Biochemist: A phenylalanine sits amid the strands that form this site on the target, a PaaI family thioesterase from Hyphomicrobiales. The binder is a 68-residue miniprotein.

The target sequence is: MGEQAAAAATTNFDPAAHGWKIMKNQGFSSLVGPMWAKRDGEGWRYAFLAEDKHENRQGAVHGGMLMTFADHAIGFVAWEAAGRRKCVTMQLENQFLAAVRHGDFVECDTEVVRAAKTVIFLRGVLKVKGKAVMAAHGIWKVIE

The starting binder is: MTEEKRKEREELREEIIQLIQDYRDIMRRAYERAKNDDDVKLSKEDLKEIDRLAERMDKAFEKMKKLQ

In silico complex, binder last:
Amino acid sequence: MGEQAAAAATTNFDPAAHGWKIMKNQGFSSLVGPMWAKRDGEGWRYAFLAEDKHENRQGAVHGGMLMTFADHAIGFVAWEAAGRRKCVTMQLENQFLAAVRHGDFVECDTEVVRAAKTVIFLRGVLKVKGKAVMAAHGIWKVIE
Amino acid sequence: MTEEKRKEREELREEIIQLIQDYRDIMRRAYERAKNDDDVKLSKEDLKEIDRLAERMDKAFEKMKKLQ
């Protein structure tokens, strides 16, 4: 197997075959997307499949992409916790724990810590095959 | 807006910033207690503190809205 066969390994995972639905995106989200969503009880889980466009020159997924994905994934959970009222990110802090590579399927485990009237406190962990690659926490403000 | 309202809005903004930092401190302590990075747990005491932060933030934002 030559070096070109690595592309086949990075495209072997098909999220649609595992119950994930591709999300429609516009603007910035379509540039960095697609994002995937899957029903999880009465809520949703979110993920993205790491691709070449997400990589820095060293072959790892850019930390900014991980932060962007976390903002989107946790932000959707905040929006639902807010009764689908408009929310904006007020704080998002993170710790980068492990590198992410092309072909990794990055999922976000999100917990609503406290949903108040005007603010939602959340945390999340980005995982690849169950291993934490980034921890995040933050506050979303309801602006409607 | 009167100068009194402008000063009160500034004080409320400073309180909100402090509440954000308090949440950061709670989470930092939770990370320090964790045995590994995917085993972070919030204690009952942490959750009570966060409840108080959330209530204070709600009140601060409501007051700021009234000063507009």
């Amino acid at each position: 197997m030559g070096e070109q066969a690595a592309a086949a390994a990075t495209t072997n995972f098909d999220p649609a075959a595992h119950g994930w639905k591709i999300m429609k995106n516009q603007g910035f989200s379509s540039l960095v997307g697609p994002m995937w969503a899957k029903r999880d009880g009465e809520g949703w889980r979110y993920a993205f499949l790491a691709e070449d466009k997400h990589e820095n020159r060293q072959g790892a997924v850019h930390g900014g992409m991980l932060m962007t994905f976390a903002d989107h994934a946790i932000g959707f959970v905040a929006w639902e916790a807010a009764g689908r009222r408009k929310c904006v990110t007020m704080q998002l802090e993170n710790q980068f724990l492990a590198a992410v590579r092309h072909g990794d399927f990055v999922e976000c485990d999100t917990e609503v810590v406290r949903a108040a009237k005007t603010v939602i406190f959340l945390r999340g962990v980005l995982k690849v095959k169950g291993k934490a690659v980034m921890a995040a926490h933050g506050i979303w403000k309801v602006i409607e | 807006m009167t100068e009194e309202k402008r000063k009160e809005r500034e004080e409320l903004r400073e309180e909100i910033i402090q509440l954000i930092q308090d949440y950061r401190d709670i989470m930092r302590r939770a990370y320090e207690r964790a045995k590994n990075d995917d085993d972070v747990k919030l204690s009952k005491e942490d959750l009570k503190e966060i409840d108080r932060l959330a209530e204070r933030m709600d009140k601060a934002f409501e007051k700021m809205k009234k000063l507009q």

How do they meet?

Structural biologist: Every structure and outcome here is predicted, with no binding measured. The binder lays two helices and their connecting loop across the target's strands. That phenylalanine, the target's F121, touches both helices and forms a nonpolar patch with M90, V119 and I139. Around it lie the target's polar Q91, E93, R114, K117 and H137.

Biochemist: Each design is compared with the parent, the best so far, and substitutions are always in the binder. Is F61Y, in the second helix, neutral for binding?

Structural biologist: No, it's predicted to be detrimental, so the parent stays. Either ring rests against the target's M90, V119 and K141. The added hydroxyl finds no hydrogen-bond partner there and may be costly to shield from water.

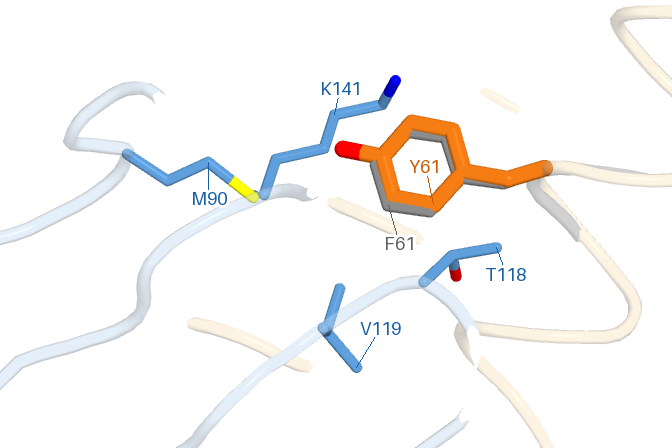
F61Y near the target's M90, V119 and K141, with the old side chain gray, the new one orange and target residues blue. These views use one predicted model apiece and draw its polar contacts as dashes; a bond that most other predictions lack is treated as absent in the text.

Biochemist: Would D38A, in the loop, tighten or loosen the grip on the target?

Structural biologist: Tighten it, in the model. The aspartate only skims the target's K127, G130 and A132, whereas alanine settles against V125. A methyl group probably suits that nonpolar spot better than a carboxylate. This design becomes the parent.

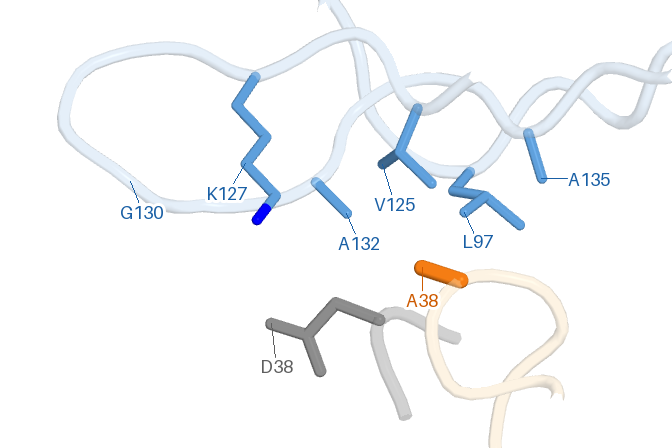
D38A beside the target's V125, K127, G130 and A132.

Biochemist: What impact does D58F+E62Q, in the second helix, have on binding strength?

Structural biologist: Predicted strength drops sharply, and we keep the parent. D58 hydrogen-bonds to the backbone of the target's K117 and T118 and to the T118 side chain, while E62 forms a salt bridge with K117. F58 merely leans on that loop, and Q62 has no lasting contact. Losing these polar links probably explains the drop, though the blame can't be divided.

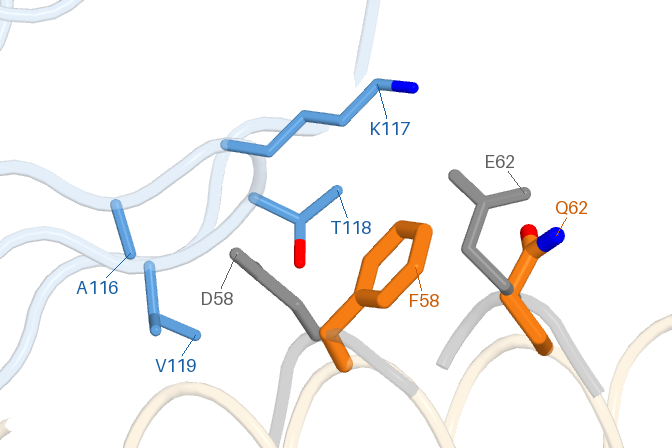
D58F+E62Q by the target's loop at A116, K117 and T118.

Biochemist: Suppose I20Y+N36F were introduced, in the first helix and the loop. What would happen?

Structural biologist: Binding would probably weaken greatly, so the parent stands. I20 nestles against the target's M90 and Q91; tyrosine keeps M90 and hydrogen-bonds to Q91 through the backbone. N36 grazes the target's L97, while F36 finds no stable partner. The binder's Y31 also loses hold of the target's H137. The larger rings may shift the binder, but neither is tested alone.

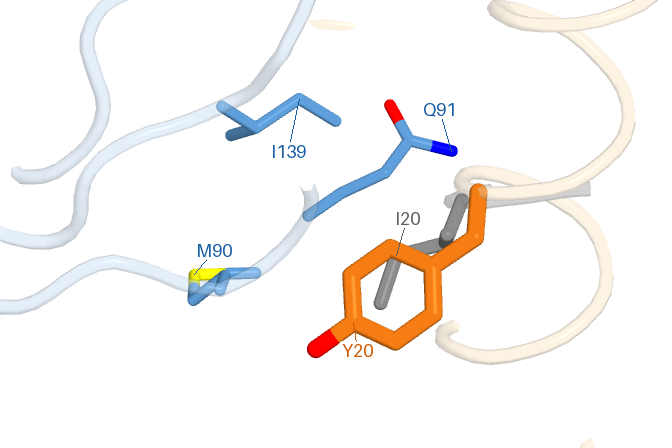
I20Y near the target's M90, Q91 and I139.

Biochemist: Would E55P, in the second helix, be a gain or a loss?

Structural biologist: A predicted loss, so it is left behind. E55 only brushes the target's R114, and proline makes no consistent contact. Proline lacks the amide hydrogen a helix needs, and the resulting distortion may be why neighbouring A54 loses the target's F121.

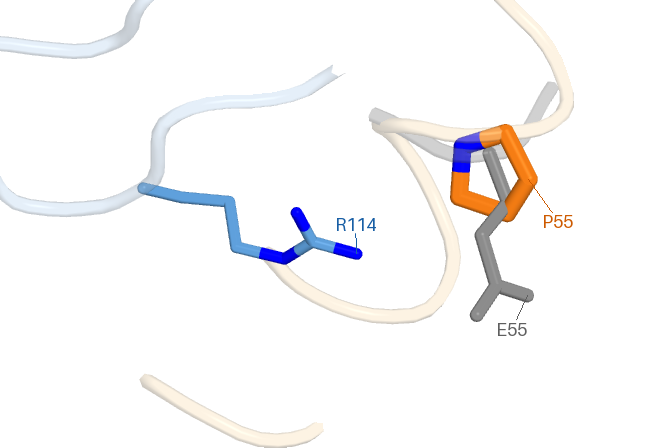
E55P near the target's R114.

Biochemist: Is I20S a neutral change as far as binding goes?

Structural biologist: Yes, about neutral in the prediction, and the parent is unchanged. Serine gives up isoleucine's packing with the target's M90 and Q91, but a backbone hydrogen bond to Q91 appears and the binder's M57 picks up M90. Position 20 apparently doesn't need a large nonpolar group.

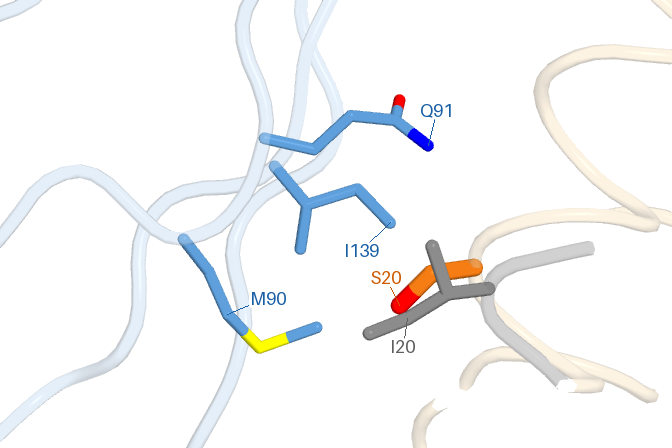
I20S near the target's M90, Q91 and I139.

Biochemist: Would Y23H, in the first helix, tighten or loosen the grip?

Structural biologist: It's expected to tighten it, giving a new parent. Tyrosine lies against the target's F121, H137, G138 and I139. Histidine keeps all but H137 and adds a hydrogen bond to Q91, which the binder's I20 now also reaches through a backbone hydrogen bond. A smaller polar ring seems to fit this border between nonpolar and polar surface.

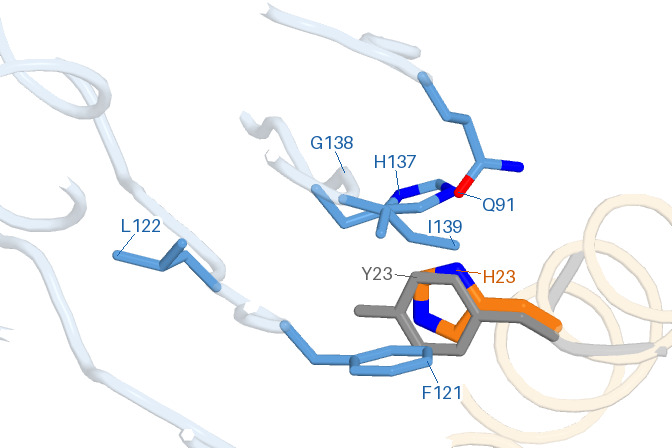
Y23H among the target's Q91, F121, H137, G138 and I139.

Biochemist: How does V40A, in the loop, affect binding strength?

Structural biologist: Computed strength is essentially unaffected, so we stay with the parent. Valine hardly reaches the target's R123, while the alanine variant makes a backbone hydrogen bond to it. Meanwhile the binder's Y31 loses its hydrogen bonds to the target's Q95 and H137, so the changes may cancel.

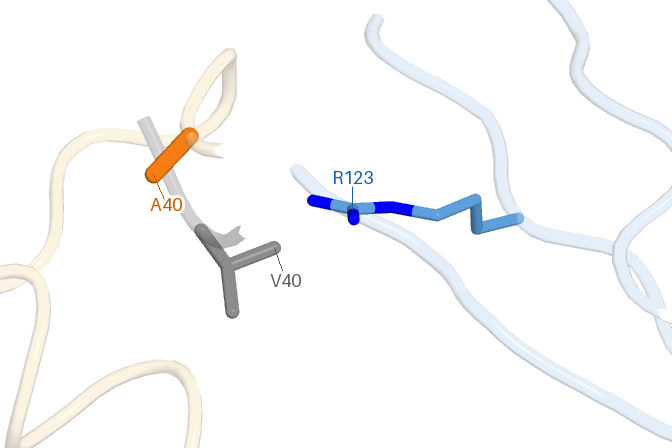
V40A beside the target's R123.

Biochemist: Suppose we take M57V+F61L, both in the second helix. What happens?

Structural biologist: Binding would probably weaken, and the parent remains. M57 reaches the target's V119, F121 and I139, while valine touches M90 and V119. F61 covers M90, T118, V119 and K141, but leucine retains only K141. Together, the smaller side chains seem to underfill the nonpolar patch.

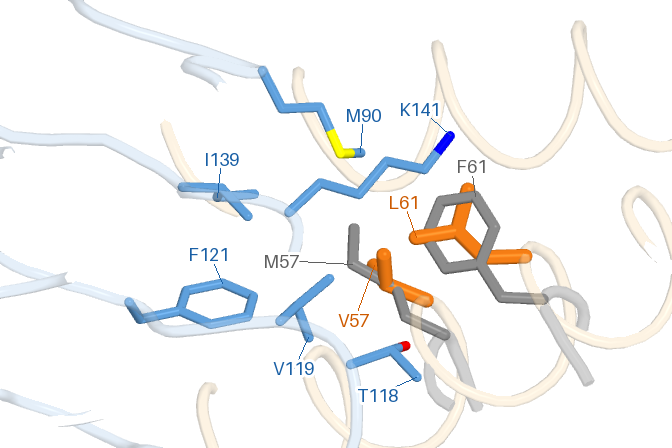
M57V+F61L over the target's M90, V119, F121, I139 and K141.

Biochemist: Would D37P+A54G, in the loop and second helix, be a gain or a loss?

Structural biologist: A gain, by the prediction, and it becomes the parent. Proline keeps the aspartate's contact with the target's Q95 and adds L97. Glycine largely gives up alanine's contacts with R114 and F121, while the binder's I50 and D51 now press against R114. Proline may stiffen the loop and glycine may let the helix resettle, but their contributions can't be separated.

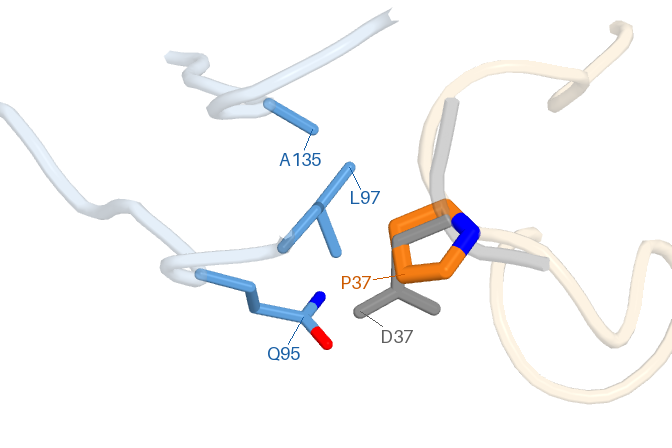
D37P near the target's Q95, L97 and A135.

Biochemist: Is Y31M, in the first helix, neutral?

Structural biologist: Yes, roughly neutral as modelled, and it isn't adopted. Tyrosine lies against the target's H137 and hydrogen-bonds to it; methionine rests on Q95 instead. With the binder's V40 gaining a backbone hydrogen bond to the target's R123, the link to H137 appears replaceable.

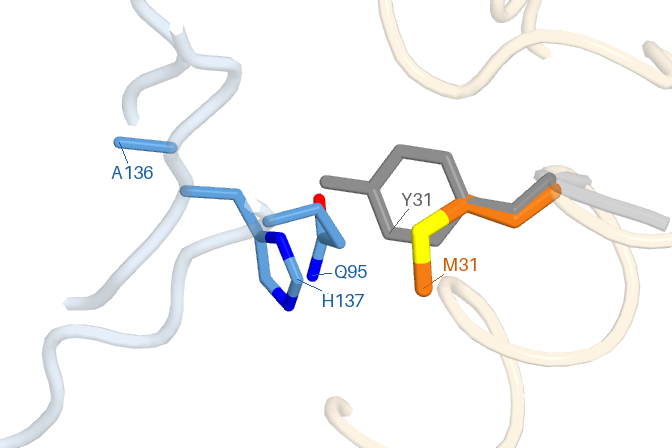
Y31M near the target's Q95, A136 and H137.

Biochemist: Would I50Q, in the second helix, tighten or loosen the grip?

Structural biologist: Loosen it, the model suggests, so the parent holds. Isoleucine spans the target's R114 and F121, whereas glutamine keeps only F121. A polar amide is probably a poorer match for the phenyl ring and arginine's hydrocarbon stem.

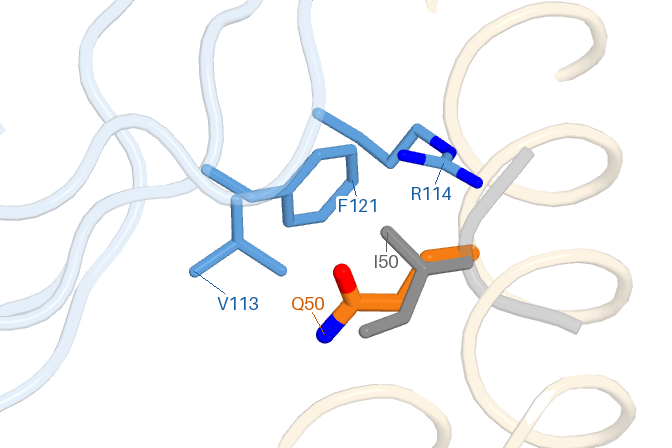
I50Q near the target's V113, R114 and F121.

Biochemist: What impact does N36S+P37E, in the loop, have on binding strength?

Structural biologist: Predicted strength decreases, and the pair is dropped. Serine loses asparagine's faint touch on the target's L97, while glutamate meets Q95 and L97 just as proline does. The contacts don't readily explain this; a floppier loop or a charge beside leucine might.

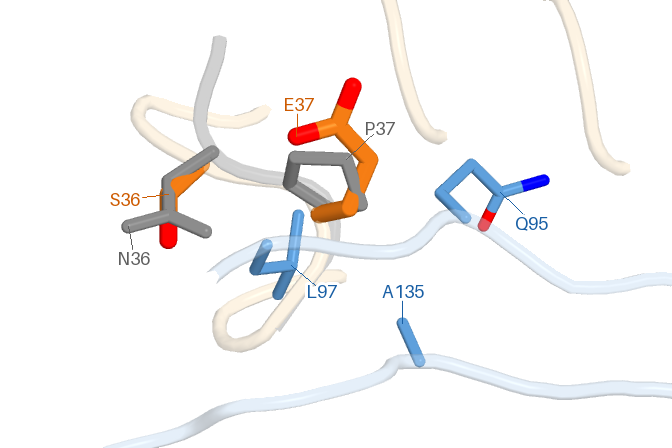
N36S+P37E near the target's Q95, L97 and A135.

Biochemist: Suppose R24G were introduced into the first helix. What then?

Structural biologist: Probably little change in predicted binding, so the parent keeps R24. Arginine lies against the target's E93 and forms a salt bridge with it, while glycine scarcely approaches Q91, E93 or H137. The bridge may be worth little because water competes for both charges.

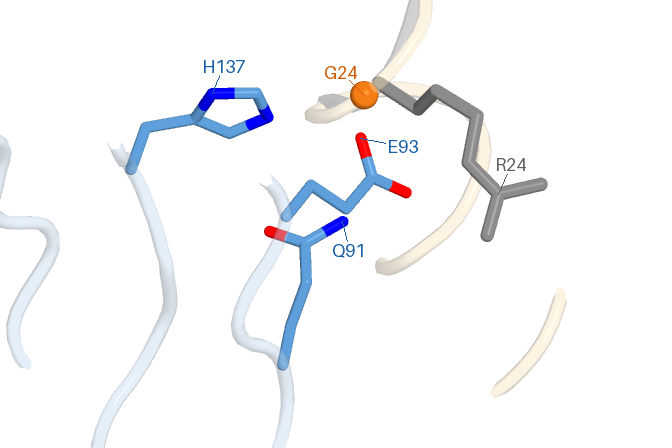
R24G near the target's Q91, E93 and H137.

Biochemist: Would N36S alone be a gain or a loss?

Structural biologist: Neither one, in the model, and the parent stays. Both asparagine and serine only graze the target's L97. That points to P37E as the likely cause of the loss when the two are combined.

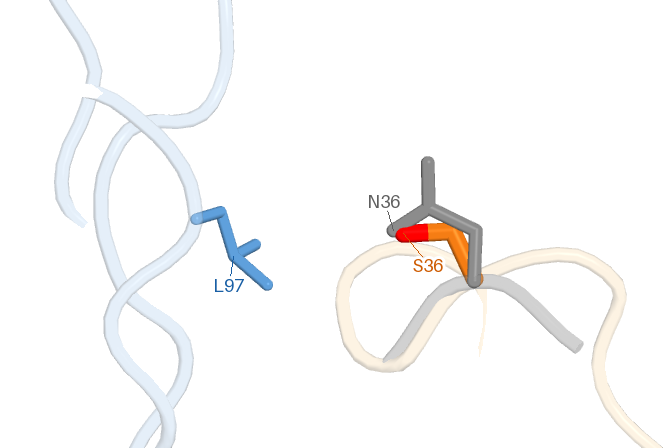
N36S beside the target's L97.

Biochemist: Is D51T, in the second helix, neutral for binding?

Structural biologist: Yes, it's predicted to be about neutral and isn't carried forward. Aspartate sits against the target's R114 and forms a salt bridge, which threonine replaces with a hydrogen bond. An uncharged polar partner seems sufficient.

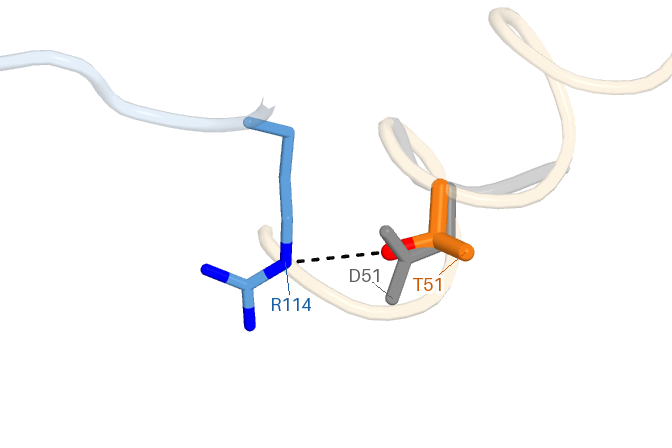
D51T beside the target's R114.

Biochemist: Which design comes out best overall?

Structural biologist: The one carrying Y23H+D37P+D38A+A54G. It is predicted to bind far better than the start, with a confidently modelled interface.

Its sequence is: MTEEKRKEREELREEIIQLIQDHRDIMRRAYERAKNPADVKLSKEDLKEIDRLGERMDKAFEKMKKLQ

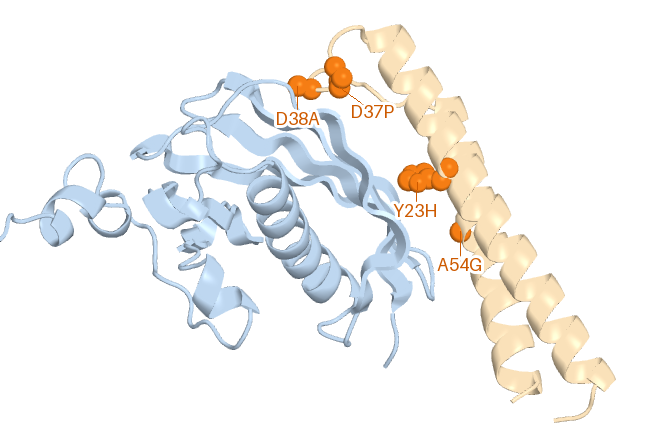
The final complex, with the target pale blue, the binder pale orange and side chains that differ from the start as orange spheres.

Biochemist: So what does this target want from a binder?

Structural biologist: The predictions favor nonpolar cover for its M90, V119 and F121: isoleucine at binder position 50, and methionine and phenylalanine at 57 and 61. They favor histidine at 23, which touches the patch while hydrogen-bonding to the target's Q91, and the acidic pair D58 and E62 facing the target's K117 loop. In the binder's loop, they favor alanine over aspartate at 38 and proline at 37, the latter gained together with glycine at 54.

Binder positions 20, 24, 31, 36, 40 and 51 each tolerate a substitution with little predicted effect. The changes to avoid, by these predictions, are polar additions at 50 or 61, shrinking 57 and 61 together, removing the acids at 58 and 62 together, large rings at both 20 and 36, proline at 55 and probably glutamate at 37.